Target, the dihydrolipoamide succinyltransferase (E2) component of 2-oxoglutarate dehydrogenase from Actinomycetes: MAEILEVKVPHSGSVENVEINEWLVEVGATVEVDQVLADVSTDKVDTELVSPHAGRIVRLLFGEGDEVAVGTVVALMVAASVSEAEAEEALQGYRHASAE
Starting binder, an antibody Fv with heavy chain (VH) and light chain (VL): VH: QVQLPESGPRLVKPSETLSLTCSVSGESITGPGILWTWIRQHPGKGLEWIGNIQYNGRAKYSPSLKTRLTISIDTSKNQFYLRLNSATAADTAVYYCARAAPVFPGDPFDIFEMDVWGQGTTVTVSS VL: DIVMTQSPLSLPVTPGEPASISCRSSQSLLDSYGNNDLDWYLQKPGQSPQLLIYLASNRFSGVPDRFSGSGSGTYFTLKISRVEAEDVGVYYCMQDYKAPLTFGQGTKVEIK

The two are predicted to dock like this:
């Protein structure tokens, strides 16, 4: 079963929450490590959320305008070689595990 | 060497708009990671953070001023601006611009400090 | 908003003697990197503020080593080991933990 790769809001200094201003990628996009995924906003600065992984986006878990805490998983990815069918099977397993 | 002279009218009538310019010299206003900042100091009182703007035009405002406040930037003139609508006597202050630079360059969400300040300009709101 | 409270508000000093200013915050300024997001500024008479200490204890470039900052969480201290005449002015602490950035009321240091 394919591995689900998590994209989290990174812990950074005094930041407690970010607002997702705009997603710059869509589900299905192939991205590189450090590729910009979203414009985000903190209480002090607007900056960018970048991918910690190379691969394909399979889920965006929050919408534009949503405020999320640091450490929150905001997107899910798979390796670029993973088929849609394999990714969907892995996502079903992921949802079960995330429900505890 | 970076300098941040403030300019604008020194007398503003109540209910009118307070407008100031900060002219950045010695570096480009488009430097990444910089928060171009407005601070004010009320007579006989302390300092108050007004807000900041990044080179891409995104601004953050003090909640107490947000409904009356606009901060804007013109990268072609190397300037940023303060507009405070509906001025009252409570807006009488010395206004400073400042450069808030990241302590750790290259890290998103960096810690910032105001390492360069303008000389300040006094604005009086009075009939 | 994070409230910053300085003590004392007025500090008459004799040149050559030590001085100490305290600053309390209404919540912890300790961030996830382990830094305290607390700065100290000096405003000399007729001048704009200038940065002295950042992240509670780091001297800014060009600041004499007689200035030192310490503290963590909600309580911070600026110390001047031997006050000089040029050290007169108003000292402010400021938190950079979250917006709005907030300052203490200021401590006026003057020669007695």
């Amino acid at each position: 079963m394919a591995e689900i790769l998590e994209v989290k809001v990174p812990h950074s200094g005094s930041v407690e929450n970010v607002e997702i201003n705009e997603w710059l990628v869509e589900v299905g996009a192939t991205v590189e490590v450090d590729q910009v995924l979203a414009d985000v906003s903190t209480d002090k600065v607007d900056t960018e959320l970048v991918s910690p992984h190379a691969g394909r986006i399979v889920r965006l878990l929050f919408g534009e305008g949503d405020e999320v805490a640091v450490g929150t998983v905001v997107a899910l990815m798979v390796a670029a070689s993973v088929s849609e069918a394999e990714a969907e099977e892995a996502l079903q397993g992921y949802r079960h595990a995330s429900a505890e | 060497q970076v300098q941040l002279p403030e300019s604008g009218p020194r007398l503003v009538k109540p209910s009118e708009t307070l407008s100031l310019t900060c002219s950045v010299s010695g570096e480009s206003i488009t430097g990444p990671g910089i928060l171009w900042t407005w601070i004010r100091q009320h007579p006989g009182k302390g300092l108050e953070w007004i807000g900041n703007i990044q080179y891409n035009g995104r601004a953050k405002y003090s909640p107490s001023l947000k409904t009356r406040l606009t901060i804007s930037i013109d990268t072609s003139k190397n300037q940023f601006y303060l507009r405070l609508n509906s001025a009252t006597a409570a807006d009488t202050a010395v206004y400073y611009c400042a450069r808030a630079a990241p302590v750790f360059p290259g890290d998103p969400f960096d810690i910032f400090e105001m390492d360069v300040w303008g000389q300040g300009t006094t604005v009086t709101v009075s009939s | 908003d994070i409230v910053m409270t300085q003590s004392p508000l007025s500090l008459p000093v004799t040149p050559g003697e030590p001085a100490s200013i305290s600053c309390r915050s209404s919540q912890s300024l300790l961030d996830s990197y382990g830094n305290n997001d607390l700065d100290w500024y000096l405003q000399k008479p007729g001048q704009s503020p200038q940065l002295l200490i950042y992240l509670a204890s780091n001297r800014f470039s060009g600041v004499p080593d007689r200035f030192s900052g310490s503290g963590s969480g909600t309580y911070f201290t600026l110390k001047i080991s031997r006050v000089e005449a040029e050290d007169v002015g108003v000292y402010y602490c400021m938190q950079d933990y979250k917006a709005p950035l907030t300052f203490g009321q200021g401590t006026k240091v003057e020669i007695k």

Binder residues carry the prefix H: or L: and are numbered sequentially along each chain; target residues have no prefix. The structures and binding outcomes described here are computed by a prediction model, not measured.

The binder sits over two neighbouring parts of the target. One is the loop from His11 to Glu16, small and mostly polar. The other is the turn from Thr42 to Val45 with the strands beside it, where Lys44 supplies a positive charge, Val45 a greasy patch, and Asp39, Asp43, Asp46 and Glu48 negative charges. In proteins of this family, the lysine of the Asp-Lys-Val motif carries the lipoyl cofactor. In the starting model, the heavy chain covers mainly the turn and strands, while the light chain covers the His11 loop and reaches Asp43 and Lys44. The starting design is the first current lead.

The first variant carries H:Lys60Gln, in heavy CDR2. For binding to the target, this mutation is predicted to be harmful, and the lead stands. H:Lys60 forms a salt bridge with Asp46, hydrogen-bonds to Ser41 and the backbone of Thr42, and lies against Lys44 and Val45. The model finds no reliable placement for H:Gln60. Glutamine is polar but uncharged, so the lost attraction to Asp46 probably matters.

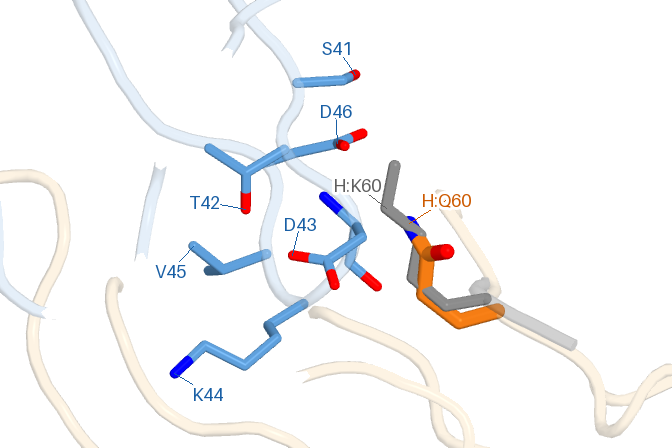
H:Lys60Gln near Ser41, Lys44 and Asp46, with the old side chain in gray, the new one in orange and the target in blue. The close-ups each come from a single predicted structure, whose polar contacts are dashed; a bond that most other predictions lack is treated as absent in the text.

The next variant carries L:Tyr97Phe, in light CDR3. Its predicted affinity class is unaltered, and the lead stays as it is. L:Tyr97 packs against Ser14, bonds to it through its backbone, and hydrogen-bonds to Glu16. L:Phe97 keeps both Ser14 contacts and loses only the Glu16 bond, which presumably contributes little.

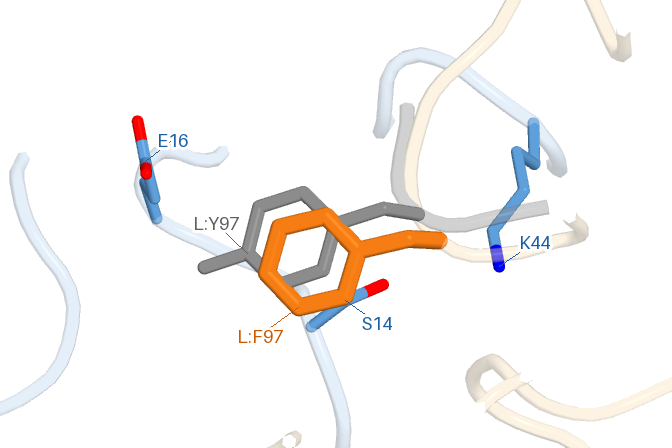
L:Tyr97Phe beside Ser14 and Glu16.

The third variant changes the neighbouring residue, L:Lys98Tyr. It behaves in the model as a compromised binder, so the lead is kept. L:Lys98 only grazes Asp43, and L:Tyr98 has no dependable position. Losing a positive charge close to an aspartate may explain part of the drop, though so slight a contact leaves room for doubt.

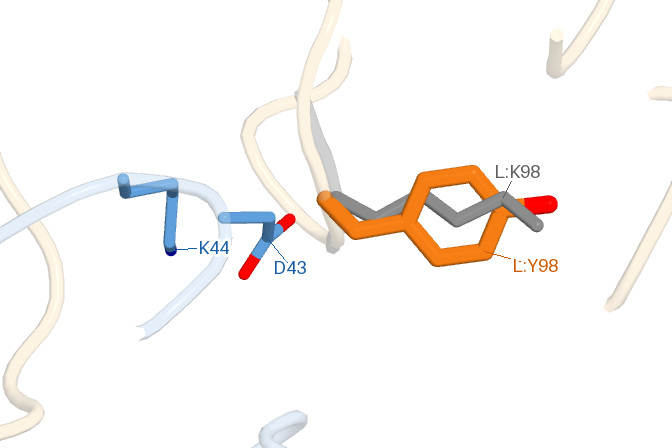
L:Lys98Tyr beside Asp43 and Lys44.

Next comes H:Phe109Tyr, in heavy CDR3. One would expect this variant to bind the target just as tightly as the current lead, which therefore remains. H:Phe109 reaches Pro10, Ser12, Val15, Val18, Val40, Thr42 and Thr47, with a backbone hydrogen bond to Ser12; H:Tyr109 touches only Thr47. Meanwhile H:Asp110 gains contacts with Gly13, Ser14 and Lys44, which may compensate.

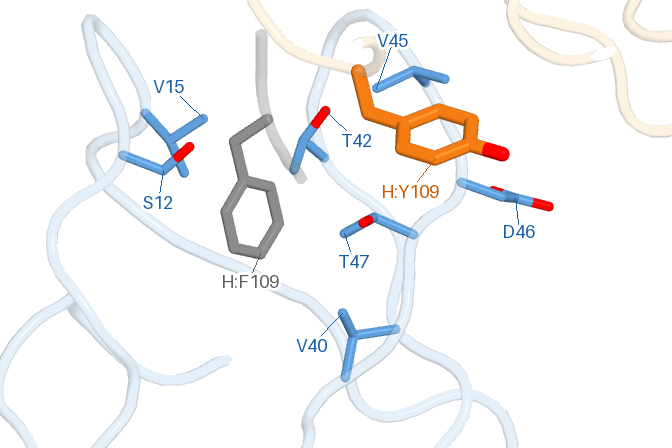
H:Phe109Tyr among Ser12, Val15, Thr42 and Thr47.

The fifth variant returns to heavy CDR2 with H:Lys60Thr. For binding to the target, the mutation is predicted to be harmful, and the lead is unchanged. The lysine's salt bridge with Asp46 and its bonds to Ser41 and Thr42 have no modelled replacement, since H:Thr60 cannot be placed with confidence. Threonine is both shorter and uncharged, a likely handicap here.

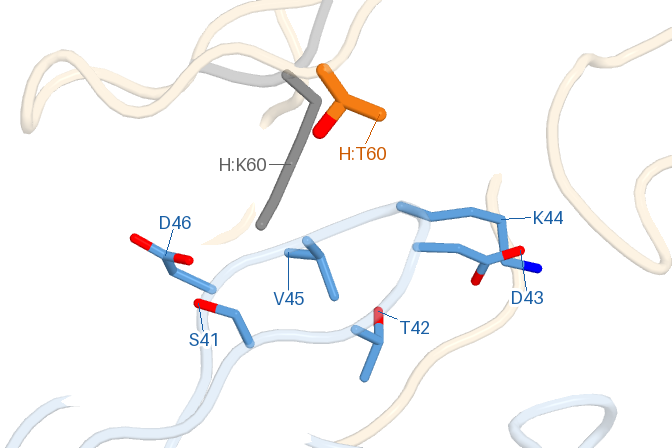
H:Lys60Thr near Ser41, Thr42 and Asp46.

At the same position, the sixth variant carries H:Lys60Phe. Its predicted affinity class is compromised, and the lead holds. Again the model does not settle the new side chain. Phenylalanine has bulk but no charge to offer Asp46, which probably counts against it.

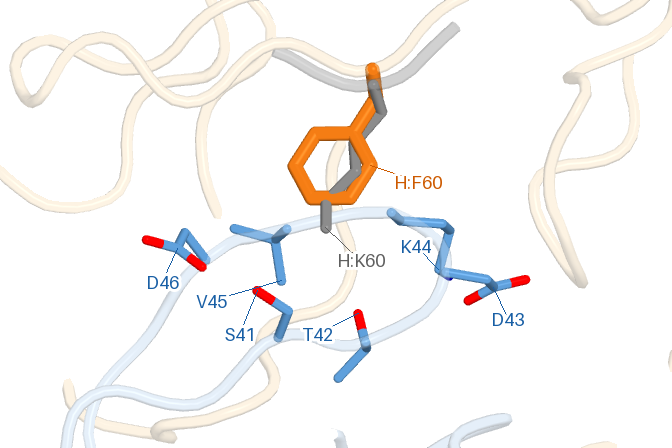
H:Lys60Phe near Lys44, Val45 and Asp46.

The seventh variant pairs L:Ser32Tyr, in light CDR1, with L:Ala99Gly, in light CDR3. It is predicted to behave as a binder equivalent to the running best, so neither mutation is carried forward. L:Ser32 bonds to Gly13 through both backbone and side chain. L:Tyr32 keeps the backbone pairing and adds packing on His11 and Gly13. L:Gly99 keeps its backbone bond to Asp43 but loses the packing there. The aromatic gain and the small loss may cancel, though the pair cannot show this.

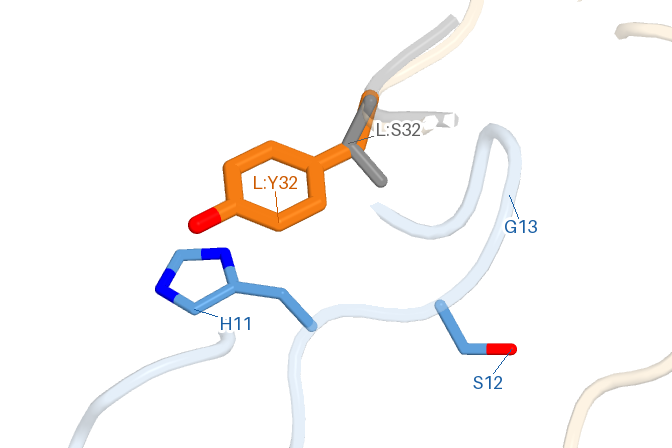
L:Ser32Tyr beside His11, Ser12 and Gly13.

The eighth variant combines H:Gln54Tyr and H:Arg58Lys, both in heavy CDR2. One would expect it to bind the target more weakly than the current lead, which is retained. H:Gln54 packs on Val45 and Asp46 and bonds to the backbone of Asp46; H:Arg58 forms salt bridges with Asp39 and Asp46. Neither replacement is placed reliably. Lysine keeps the positive charge, so charge loss is not the explanation, and the contacts do not show which mutation is responsible.

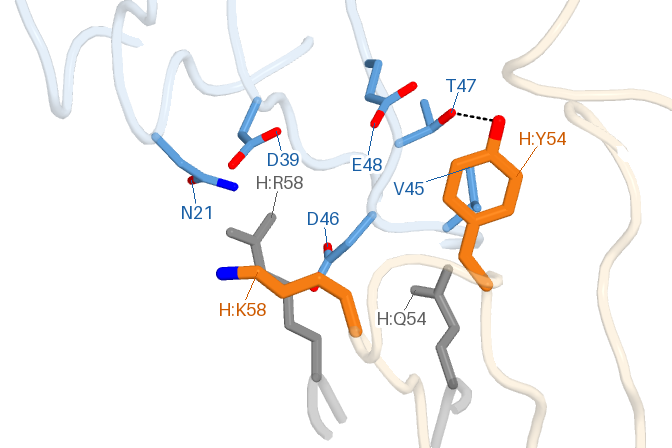
H:Gln54Tyr and H:Arg58Lys near Asp39, Val45 and Asp46.

The ninth variant joins H:Asn56Arg, in heavy CDR2, to L:Ser32Tyr. For binding to the target, the pair is predicted to be beneficial, and it becomes the current lead. Position 56 has no steady target contact before or after. L:Tyr32 again packs on His11 and Gly13 in place of the serine's side-chain bond. Elsewhere, H:Arg58 gains hydrogen bonds to Asn21, Ser41 and Asp46, while H:Phe109 leaves Val18. An added positive charge facing an acidic surface may help, but the two mutations' shares cannot be separated.

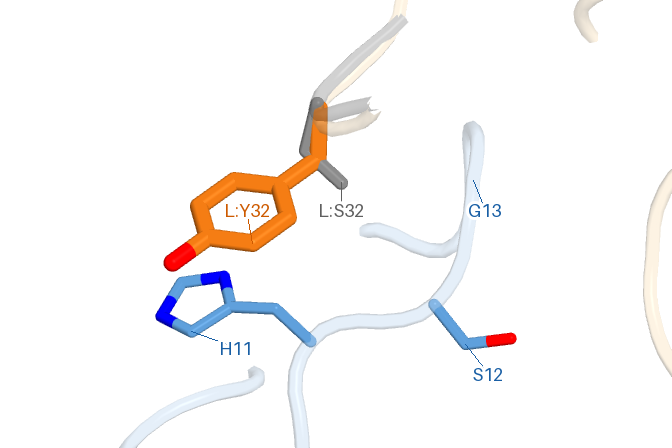
L:Ser32Tyr, from the variant that also carries H:Asn56Arg, beside His11 and Gly13.

On this new lead, the tenth variant carries H:Lys60Phe with L:Asp31Leu, in light CDR1. Its predicted affinity class is compromised, and the lead stays. This time H:Phe60 is placed, packing on Asp43, Lys44, Val45 and Asp46, but without the lysine's salt bridge. L:Leu31 keeps the aspartate's packing on Gly13 and Ser14. Contact without charge appears insufficient at position 60, although L:Asp31Leu may also contribute.

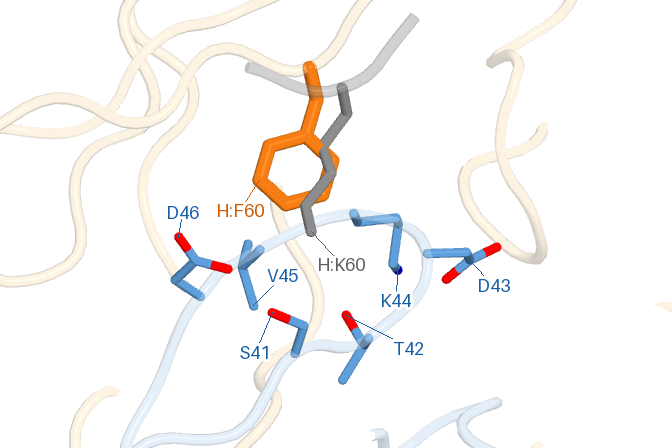
H:Lys60Phe, from the variant that also carries L:Asp31Leu, against Asp43, Lys44, Val45 and Asp46.

The eleventh variant carries H:Arg58Tyr. It is predicted to behave as a binder equivalent to the running best and is not carried forward. H:Arg58 hydrogen-bonds to Asn21 and Ser41 and forms a salt bridge with Asp46; H:Tyr58 simply packs on Asp46. The aromatic contact may make up for the lost polar ones.

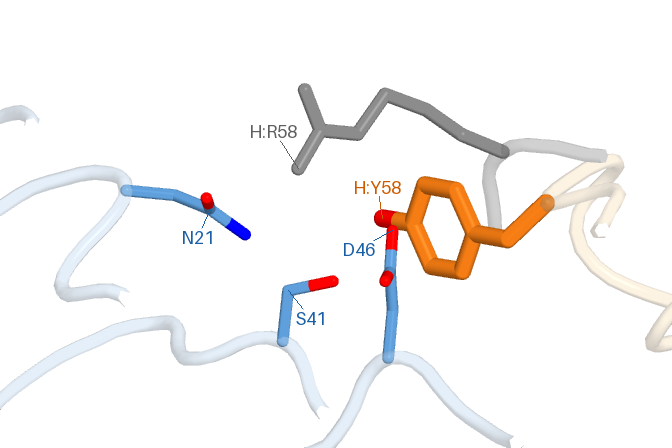
H:Arg58Tyr near Asn21, Ser41 and Asp46.

The twelfth variant pairs L:Asp31Tyr, in light CDR1, with L:Leu101Thr, in light CDR3. One would expect it to bind the target more weakly than the current lead, which remains. L:Tyr31 still packs on Gly13 and Ser14, but L:Tyr32 loses its backbone pairing with Gly13 and L:Tyr33 its contacts with Ser12. L:Leu101 had only a marginal contact with Lys44, and L:Thr101 has none that lasts. A bulky ring at position 31 may disturb its neighbours, but the threonine's part is unknown.

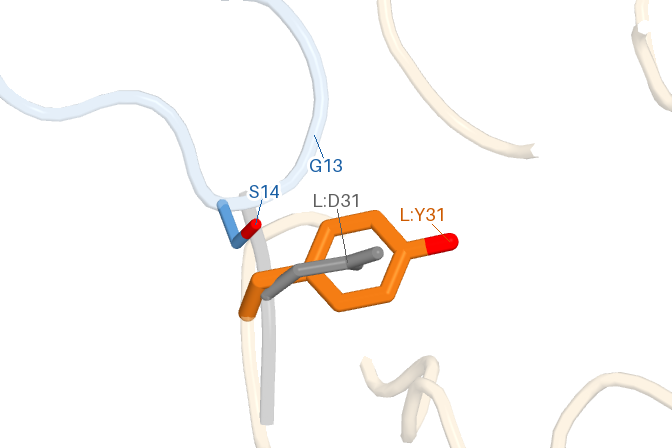
L:Asp31Tyr, from the variant that also carries L:Leu101Thr, beside Gly13 and Ser14.

The thirteenth variant carries L:Tyr33Asp, also in light CDR1. For binding to the target, the mutation is predicted to be beneficial, and it joins the current lead. L:Tyr33 bonds to Ser12 and the backbone of Gly13 and packs on both residues. L:Asp33 keeps only the bond to the Gly13 backbone. A smaller, charged side chain may suit this polar loop better than a large ring, though the contact list alone would not suggest a gain.

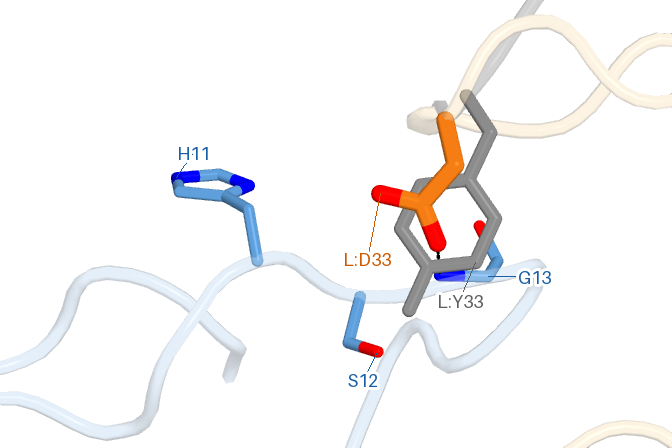
L:Tyr33Asp beside Ser12 and Gly13.

The fourteenth variant combines H:Lys60Gln with H:Phe112Tyr, in heavy CDR3. Its predicted affinity class is severely compromised, and the lead is kept. H:Gln60 retains only packing on Lys44, without the salt bridge to Asp46 or the bonds to Ser41 and Thr42. H:Tyr112 packs on Val45 as the phenylalanine did. The missing charge at position 60 is the likelier cause, but a penalty from the added hydroxyl cannot be excluded.

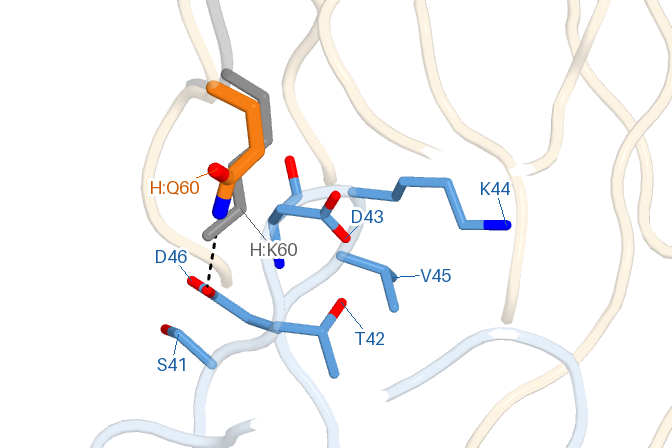
H:Lys60Gln, from the variant that also carries H:Phe112Tyr, near Ser41, Lys44 and Asp46.

The fifteenth variant carries H:Lys60Gln with L:Ala99Gly. It is predicted to behave as a badly compromised binder, and the lead is unchanged. Here H:Gln60 is well placed, bonding to Asp46 and the Thr42 backbone and packing on Lys44 and Val45, while L:Gly99 loses its packing on Asp43. A neutral hydrogen bond to Asp46 seems a poor substitute for a salt bridge, though glycine's share is unresolved.

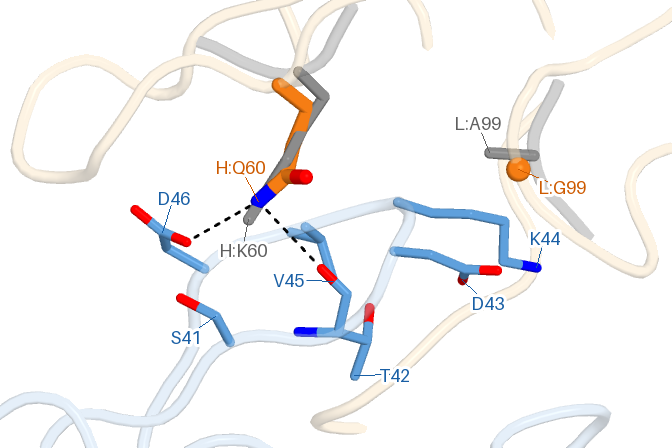
H:Lys60Gln and L:Ala99Gly around Thr42, Asp43 and Asp46.

The sixteenth variant carries H:Leu35Arg, in heavy CDR1. One would expect it to bind the target more weakly than the current lead, which stands. H:Leu35 lies at the margin of Lys44 and Val45; H:Arg35 packs on Val45 more steadily, and H:Arg56 even gains a salt bridge with Glu48. Placing a positive charge near Lys44 may cost more than these contacts return.

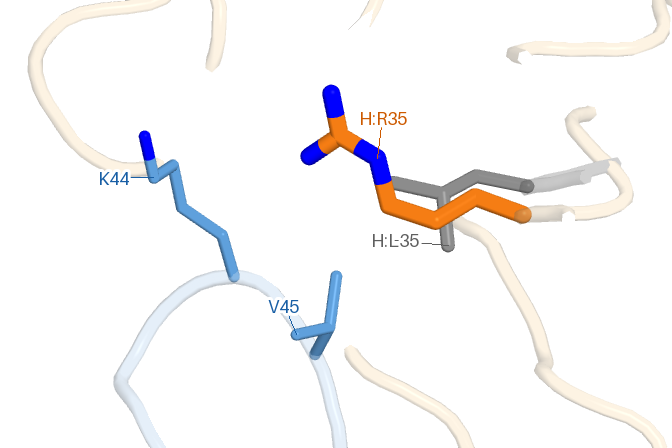
H:Leu35Arg beside Lys44 and Val45.

The seventeenth variant carries H:Arg58Tyr, now alongside L:Asp33. For binding to the target, the mutation is predicted to be beneficial, and it enters the current lead. As before, packing on Asp46 replaces the arginine's polar contacts. Elsewhere, H:Lys60 gains packing on Asp43, and H:Phe109 gains Val45 and a backbone bond to Ser12 while leaving Pro10 and Val18. These shifts may favour the tyrosine, but why it does better here than in the earlier background is not settled.

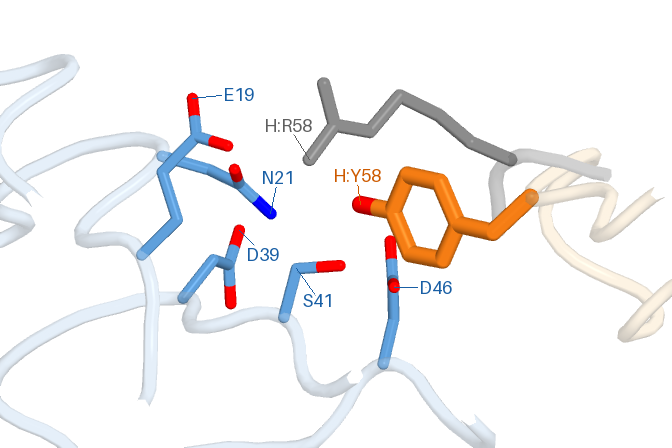
H:Arg58Tyr near Asn21, Ser41 and Asp46.

This last lead is the overall best. It combines H:Asn56Arg, H:Arg58Tyr, L:Ser32Tyr and L:Tyr33Asp, and is predicted to bind far better than the starting design, with moderate confidence in its modelled interface.

Final binder, VH and VL: VH: QVQLPESGPRLVKPSETLSLTCSVSGESITGPGILWTWIRQHPGKGLEWIGNIQYRGYAKYSPSLKTRLTISIDTSKNQFYLRLNSATAADTAVYYCARAAPVFPGDPFDIFEMDVWGQGTTVTVSS VL: DIVMTQSPLSLPVTPGEPASISCRSSQSLLDYDGNNDLDWYLQKPGQSPQLLIYLASNRFSGVPDRFSGSGSGTYFTLKISRVEAEDVGVYYCMQDYKAPLTFGQGTKVEIK

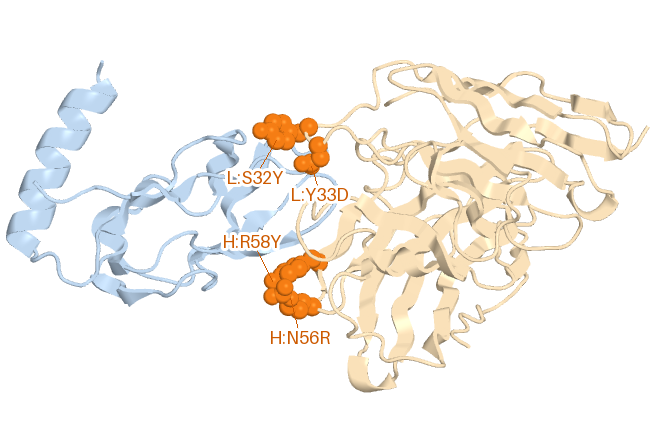
The whole final complex, with the target in pale blue, the binder in pale orange and the side chains that differ from the start as orange spheres.

The predictions favor, above all, a lysine at H:60, where its positive charge meets Asp46; glutamine, threonine and phenylalanine all fare worse there, even when they make contact. At H:58 an aromatic tyrosine is at least as good as arginine, and better in the final background. Lysine at H:58 was tried only beside H:Gln54Tyr, so its poor showing remains ambiguous. H:Arg56 and L:Tyr32 are favored as a pair, the first reaching Glu48 in the final model and the second covering His11.

Against the His11 loop, a small acidic residue at L:33 is preferred to tyrosine. L:Asp31 is best kept, with some doubt, because leucine and tyrosine there were tested only in company. Near Val45, H:Leu35 should not become arginine, and near Asp43, L:Lys98 should not become tyrosine. Aromatic residues suit H:109 and L:97, where phenylalanine and tyrosine are predicted to perform alike. H:Asp110 and L:Asp96 both pair with Lys44 in the final model; neither was varied, so keeping them is a sensible inference, not a tested lesson. In short, this target appears to want positive charge facing its acidic strand, negative charge facing Lys44, and compact or aromatic side chains fitted to its polar loop.